# Editing a nanobody against a Cohaesibacter HPt domain

The surface this nanobody covers is mostly helical, with a short stretch of loop, and mixes hydrophobic side chains with polar and acidic ones. It belongs to an HPt domain-containing protein from Cohaesibacter.

Target sequence: MQSQTVILDRDHLARQTMEDEDLQREVLQLFTDQMVLKLGQLDVGVVDRKEYAHSIKGAAKGIGAWQVAHAAEALEAGKGDTQNLVQALRLAVDETLLEIRSILNT

Starting nanobody: QVQLVESGGGLVQAGGSLRLSCAASGIDMDFALMAWYRQDPGKQRALVARILGRVHPKYDDSVKGRFTISRDNAKNTVHLQMNSLKPEDTAVYYCNAFEFDTGEHYWGQGTQVTVSS

Structure prediction before any mutation:
């Protein structure tokens, strides 16, 4: 099993939230709200991309969103075309938010 | 490095009010779930109220309508307004922060609240 195909590491999230399901749902909602805000601010283009990427990476690691963490790390490092790196991050976030929405609807 | 400092506890008559404050430092409030817990004499620590980022507070049923949690991210503070206090509210109250970008929980030292009949 490849770790990059895991959208959200539920075991990691459960450990980080002390097996509190209500806390898991609240943290996932906060992550959703923060990703929408931060990605919107990245699109405006007047923010410190490395600082924002670093923040996104930390939040993603906290909930076990490893694909988002990897894409954020690549953007933070700045190795490659910035627009491609931002797009890769956006795609990873979008996929992760779909999984989160599925979880929150149950 | 991370510090949570509670204040505002004390002795109060039943039916009275107290306002607890928690000053936080060394924590990223954008990614913190802030909470108040209490430990009744001889019992385990229990959640009283929590507030996540925005304005979506959650309360234990025993304090709903009487307690209000709030936060001021600009001042890195969290408050618990406690109204209509009852003797059963007597406990040590703890500020708690869960910083989910690090996965760390932080606790204050606690502040005593005593409600006399």
């Amino acid at each position: 099993m490849q770790s990059q195909t895991v959208i959200l590491d539920r075991d990691h999230l459960a450990r980080q939230t002390m097996e509190d399901e209500d806390l898991q749902r609240e943290v996932l909602q906060l992550f959703t709200d923060q990703m929408v805000l931060k990605l919107g601010q990245l699109d405006v283009g007047v923010v410190d991309r490395k600082e924002y990427a670093h923040s996104i990476k930390g939040a993603a690691k906290g909930i076990g969103a490893w694909q988002v963490a990897h894409a954020a790390e690549a953007l933070e490092a700045g190795k490659g075309d910035t627009q491609n790196l931002v797009q890769a991050l956006r795609l990873a976030v979008d996929e992760t938010l779909l999984e989160i929405r599925s979880i929150l609807n149950t | 490095q991370v510090q949570l400092v509670e204040s505002g506890g004390g002795l109060v008559q039943a039916g009275g009010s107290l306002r607890l404050s928690c000053a936080a430092s060394g924590i990223d409030m954008d990614f913190a779930l802030m909470a108040w817990y209490r430990q009744d004499p001889g019992k385990q620590r229990a959640l009283v109220a929590r507030i996540l980022g925005r304005v979506h507070p959650k309360y234990d049923d025993s304090v709903k309508g009487r307690f209000t949690i709030s936060r001021d991210n600009a001042k890195n503070t969290v408050h618990l307004q406690m109204n209509s206090l009852k003797p059963e509210d007597t406990a040590v109250y703890y500020c708690n922060a869960f910083e989910f970008d690090t996965g760390e929980h932080y606790w204050g030292q606690g502040t005593q609240v005593t409600v006399s009949s």

Every structure here, and every gain, loss or tie, is computed rather than measured. Residues are numbered sequentially along each chain, not by an antibody scheme. Each design edits the template, meaning the best binder so far. The first template is the starting nanobody, which has no reliably predicted binding pose.

## Design 1: L33H and F100V

L33H in CDR1, together with F100V in CDR3, appears to impair predicted binding. One edit makes a hydrophobic side chain polar, and the other shrinks an aromatic one. Neither binder docks reliably, so contacts cannot explain the loss.

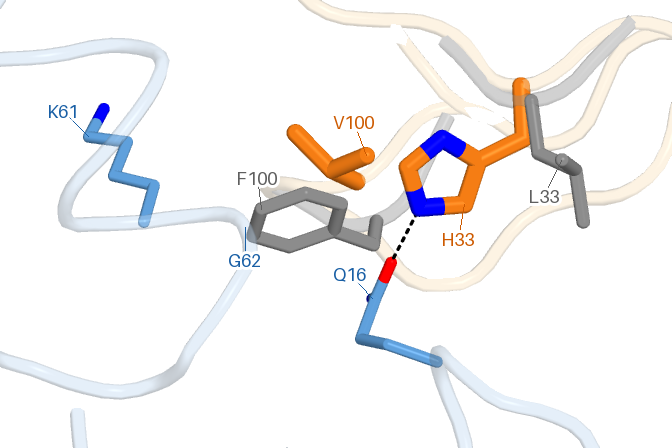
Binder edits F100V and L33H near target Gln16, Lys61 and Gly62, with the old binder laid onto the new pose (old side chains gray, new orange, target blue). Here and below, any dashes link polar atoms that lie close in one sampled model; the text goes by what most predictions agree on, which may be fewer bonds.

## Design 2: F31Y

In the presence of F31Y, predicted binding appears essentially unaffected. This CDR1 ring gains a hydroxyl, but without a dependable pose before or after, the tie says little about its surroundings. The template stays.

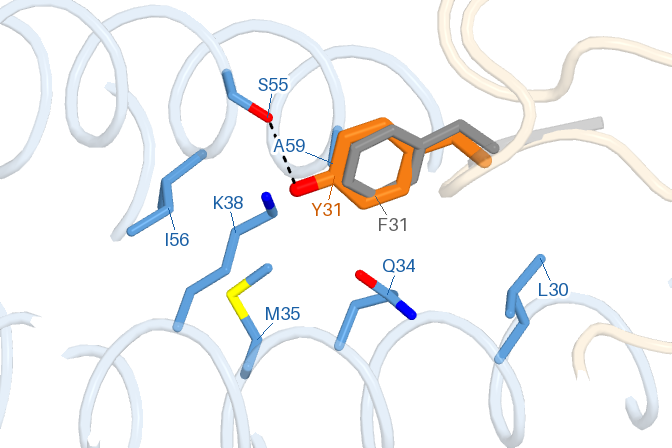
F31Y with target Leu30, Gln34 and Ala59.

## Design 3: K58S

What is modeled here is K58S, and it appears to leave binding about the same. CDR2 loses a positive charge, the pose remains uncertain, and the edit is not kept.

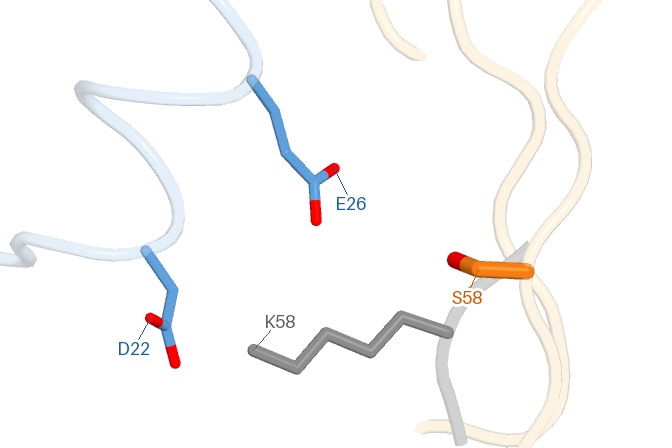
K58S with target Asp22 and Glu26.

## Design 4: G103E

The G103E variant is predicted to bind more strongly. A credible pose now emerges, with the new CDR3 glutamate resting against target Gln16. Glycine offers no side chain for such a contact, and replacing it may also restrain the loop. This design becomes the template.

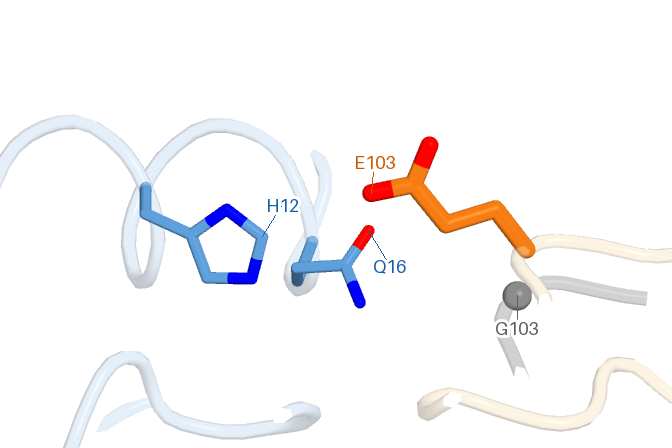
G103E with target His12 and Gln16, the old binder laid onto the new pose.

## Design 5: F31Y

If F31Y is engineered into this template, the target is expected to find it a much looser partner. Binder Phe31 lies against target Leu30, Phe31, Gln34 and Ala59, and with tyrosine the pose becomes unreliable. This largely hydrophobic patch may lack room or a hydrogen-bond partner for the hydroxyl. The earlier tie arose when there was no settled pose to lose.

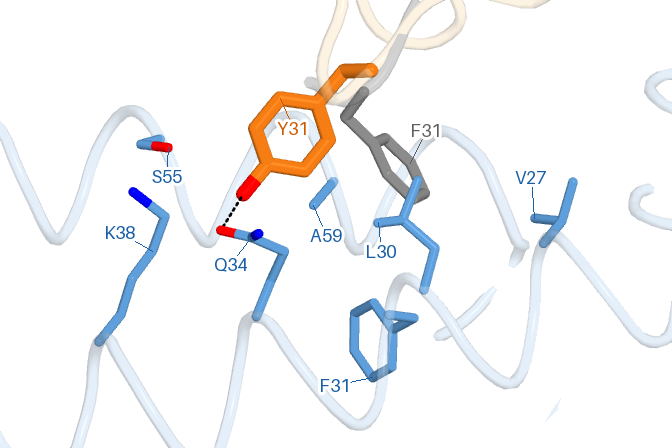
F31Y with target Val27, Leu30, Phe31, Gln34 and Ala59.

## Design 6: L52F and F100I

On the matter of L52F with F100I, predicted binding suffers. In the template, Leu52 of CDR2 touches target Leu23, Val27 and Leu30. Binder Phe100 contacts target Gln16, Val27 and Gly62, and makes a backbone hydrogen bond to Gln16. Both replacements are hydrophobic, yet the variant has no trustworthy pose. Shape probably matters, though either edit could be responsible.

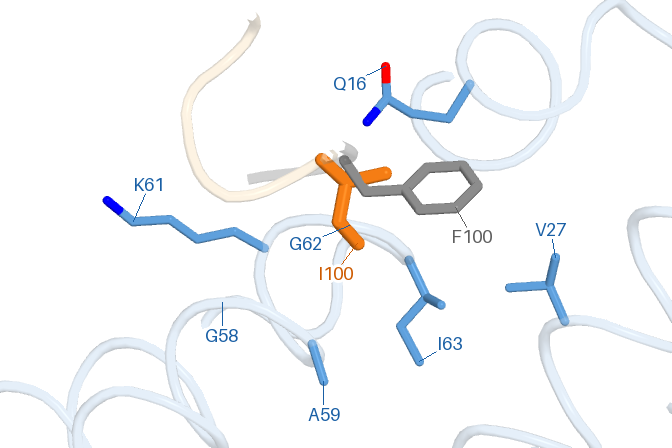
F100I with target Gln16, Val27 and Gly62, the variant laid onto the earlier design's pose.

## Design 7: R50N

R50N appears to impair predicted binding severely. Arg50 in CDR2 forms a salt bridge with target Asp20 and leans on Leu23. Asparagine is shorter and neutral, so it presumably cannot do both jobs, and the pose is no longer dependable.

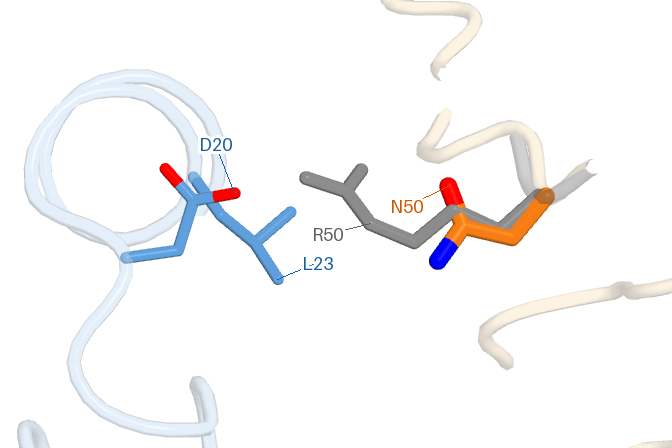
R50N with target Asp20 and Leu23, the variant laid onto the earlier design's pose.

## Design 8: R50H

In the presence of R50H, modeled binding appears greatly diminished. Histidine is mostly uncharged at neutral pH and lacks arginine's reach, and again no reliable pose results. Both replacements suggest that a long, positive side chain suits this spot near target Asp20 and Leu23.

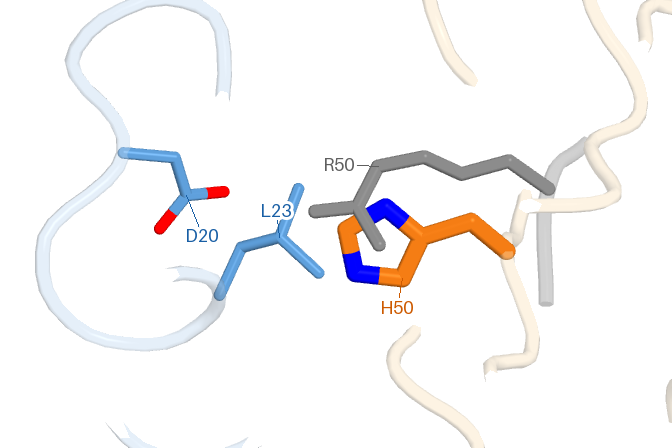
R50H with target Asp20 and Leu23.

## Design 9: H56Y

What is modeled in this case is H56Y, and it appears to enhance binding. The CDR2 histidine only grazes target Glu26, whereas tyrosine packs against Glu26 and Gln29. Binder Lys58 also gains a salt bridge with target Asp22. The larger ring may seat the loop more fully, and the edit joins the template.

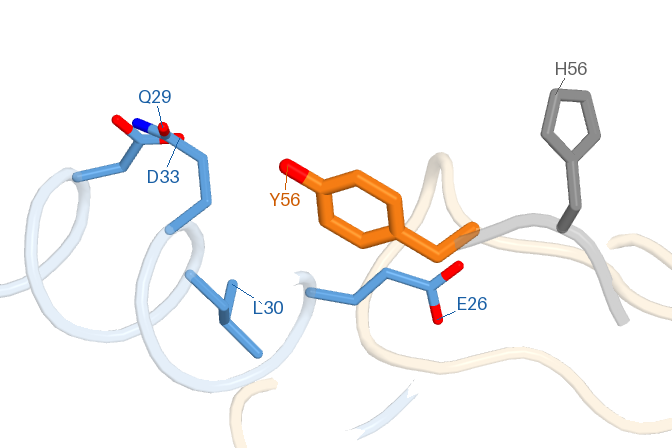
H56Y with target Glu26 and Gln29.

## Design 10: D30N, F98M and F100Y

The variant with D30N, F98M and F100Y is predicted to bind far less strongly. In the template, Asp30 of CDR1 makes a backbone hydrogen bond to target Gln34. In CDR3, Phe98 brushes target Gln16, while Phe100 keeps its bond to Gln16 and packs against Gln16 and Val27. The variant does not dock convincingly. A hydroxyl near Val27 could be costly, but no edit is isolated.

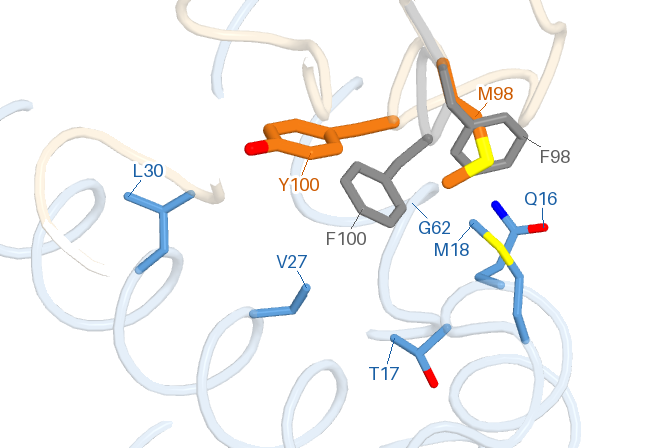
F100Y and F98M with target Gln16, Met18 and Val27, the variant laid onto the earlier design's pose.

## Design 11: F31Y

If F31Y is built into the current template, the target is predicted to find it a far looser partner. Binder Phe31 now reaches target Val27 and Ile63 as well as Leu30, Phe31, Gln34 and Ala59. Tyrosine again leaves the pose uncertain, supporting the inference that this patch prefers a nonpolar ring.

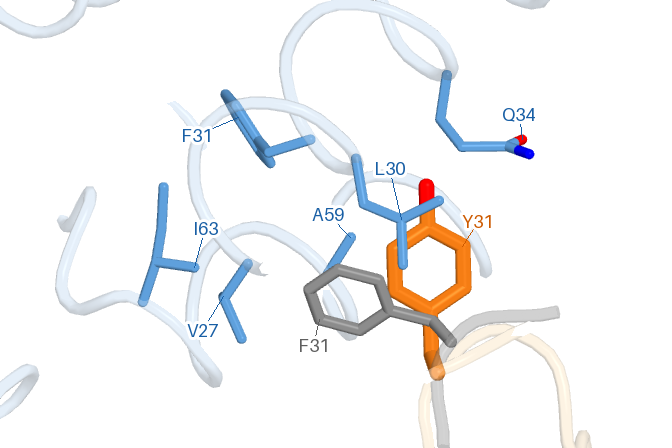
F31Y with target Val27, Leu30, Phe31, Gln34, Ala59 and Ile63.

## Design 12: Y56R and D101V

As for Y56R with D101V, predicted binding suffers greatly. The template sets Tyr56 against target Glu26 and Gln29, and Asp101 of CDR3 against target Gly58. No reliable pose survives the edits. Arginine gives up the ring's flat face, and branched valine may crowd the target helix, so either could contribute.

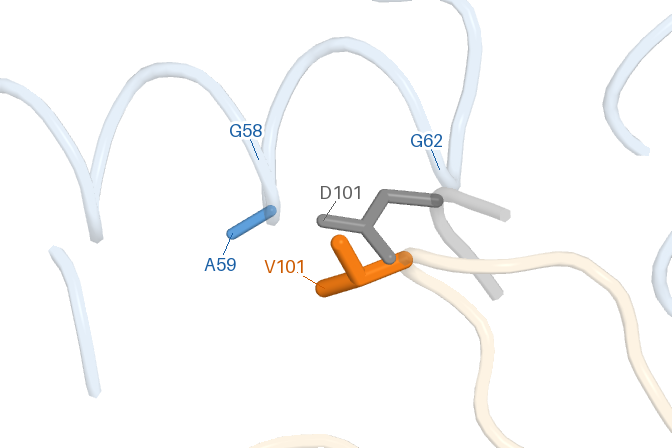
D101V with target Gly58, Ala59 and Gly62.

## Design 13: F98Y, F100L and D101W

F98Y, F100L and D101W together appear to impair predicted binding sharply. Tyr98 hydrogen-bonds to the backbone of target Gln16 and touches Met18, while Trp101 spreads from target Gly58 onto Ala59, Gly62 and Ile63. However, Leu100 keeps only Val27, losing the packing and backbone bond with Gln16. Binder Phe31 also loses target Phe31 and Ile63. Tryptophan may be displacing it, which would show how new contacts can cost more valuable ones.

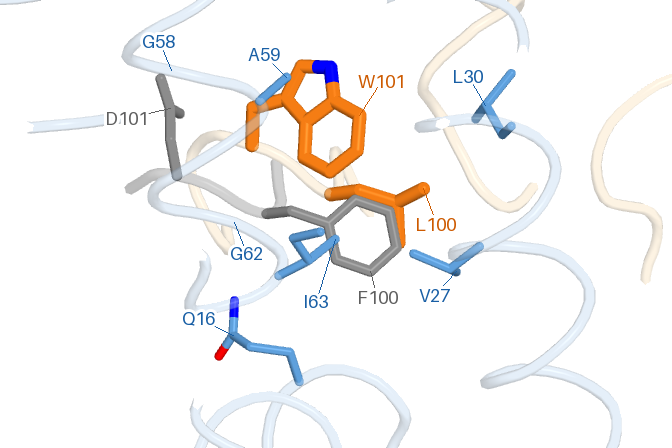
D101W and F100L with target Gln16, Val27, Gly58, Ala59, Gly62 and Ile63.

## Design 14: L33V, Y56F and D101L

In the presence of L33V, Y56F and D101L, predicted binding appears much diminished, and the pose becomes uncertain. These edits shorten the side chain touching target Leu23, remove the hydroxyl from the ring beside Glu26 and Gln29, and put a bulky hydrophobe against Gly58. Their effects cannot be separated.

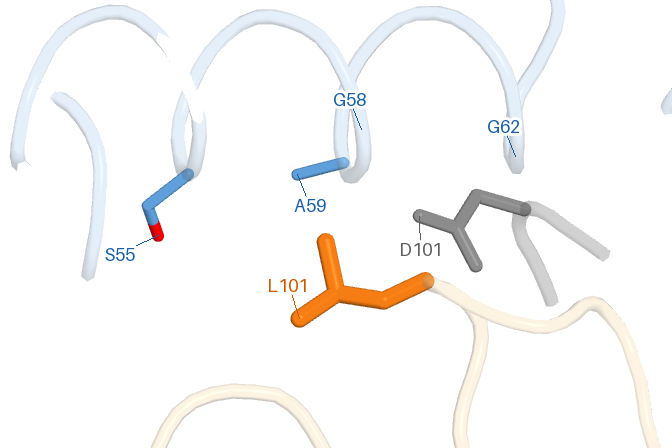
D101L with target Gly58, Ala59 and Gly62.

## Design 15: V55R and D101A

What is modeled here is V55R with D101A, and the pair appears to enhance binding. Position 55 in CDR2 has no persistent target contact before or after, and Ala101 touches target Gly58 as aspartate does, so contacts do not explain the gain. Alanine may fit more easily than valine, leucine or tryptophan, and the added net positive charge may suit the acidic site. Both edits enter the template.

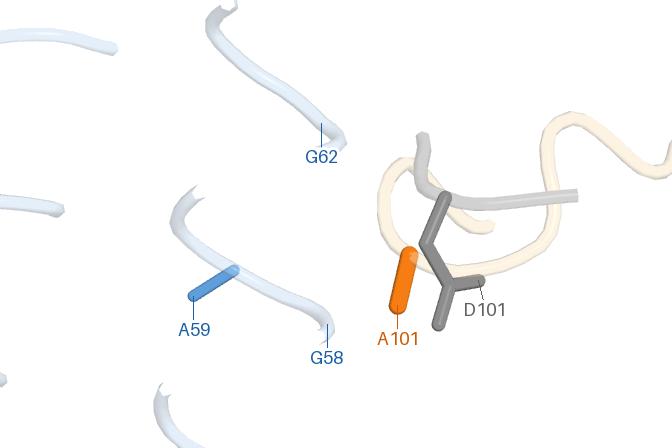
D101A with target Gly58, Ala59 and Gly62.

## Design 16: M29I, G53T and P57I

The variant carrying M29I, G53T and P57I is predicted to bind more strongly. In CDR2, Gly53 only skims target Leu30, whereas Thr53 hydrogen-bonds to target Glu26. Position 29 in CDR1 and position 57 in CDR2 make no lasting target contact in either form.

The interface also shifts. Binder Phe31 gains packing against target Val27, Arg50 against Met18, and Arg55 against Glu26. Binder Asp30 loses its bond to Gln34, and Arg50 loses a salt bridge with Glu26. The threonine bond is a plausible contributor, but the credit is shared, and all three edits are kept.

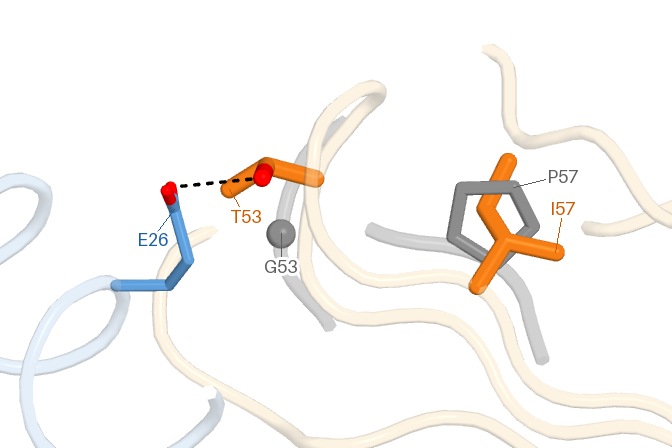
G53T and P57I with target Glu26, the old binder laid onto the new pose.

## Design 17: L52G

If L52G is engineered into this binder, the target is expected to find it a much looser partner. Leu52 nestles against target Leu23, Glu26, Val27 and Leu30. Glycine removes that side chain, probably leaving a gap and a floppier loop, and the pose is no longer reliable. The template stays.

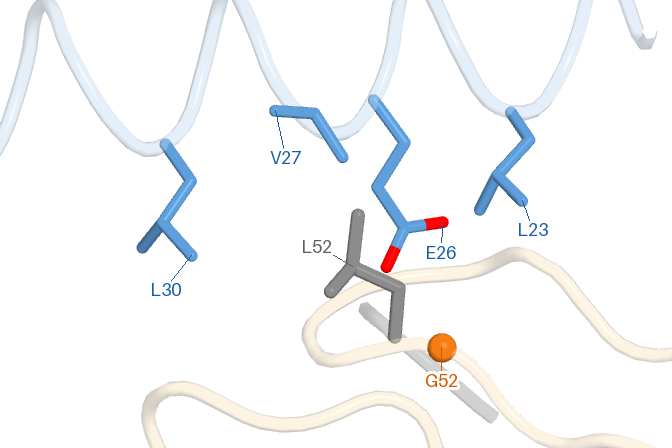
L52G with target Leu23, Glu26, Val27 and Leu30.

## What this target wants from a binder

The best binder is design 16, carrying M29I, G53T, V55R, H56Y, P57I, D101A and G103E. Its interface is modeled with confidence, and it is predicted to bind far better than the starting nanobody.

Its sequence: QVQLVESGGGLVQAGGSLRLSCAASGIDIDFALMAWYRQDPGKQRALVARILTRRYIKYDDSVKGRFTISRDNAKNTVHLQMNSLKPEDTAVYYCNAFEFATEEHYWGQGTQVTVSS

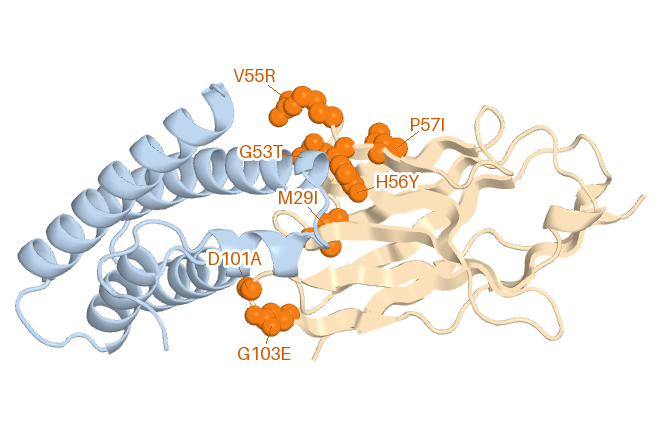
The final complex, with the target pale blue, the binder pale orange and side chains that differ from the start as orange spheres.

The predictions favor a hydrophobic center. Binder Phe31 covers target Val27, Leu30, Phe31 and Ala59, while Leu52 lies along the helix from Leu23 to Leu30. Binder Leu33 on Leu23 and Phe100 on Val27 complete the patch, though neither is edited alone.

Along the acidic edge, they favor hydrogen-bond donors and positive charges. Binder Thr53 bonds to target Glu26, Arg55 forms a salt bridge with it, and Lys58 pairs with Asp22. Binder Tyr56 now bonds to Asp20 and packs against Asp20, Asp22, Leu23 and Glu26. Arginine is preferred at 50, although it ends up against target Met18 without its earlier salt bridges. In CDR3, the models favor glutamate at 103 beside target Gln16 and, more tentatively, a small residue at 101 against Gly58.

The clearest things to avoid, by these predictions, are a hydroxyl on the ring at 31, a shorter neutral residue at 50 and the loss of the side chain at 52. Larger hydrophobes at 101 and replacements for Phe100 are also suspect, but that evidence comes only from combined edits.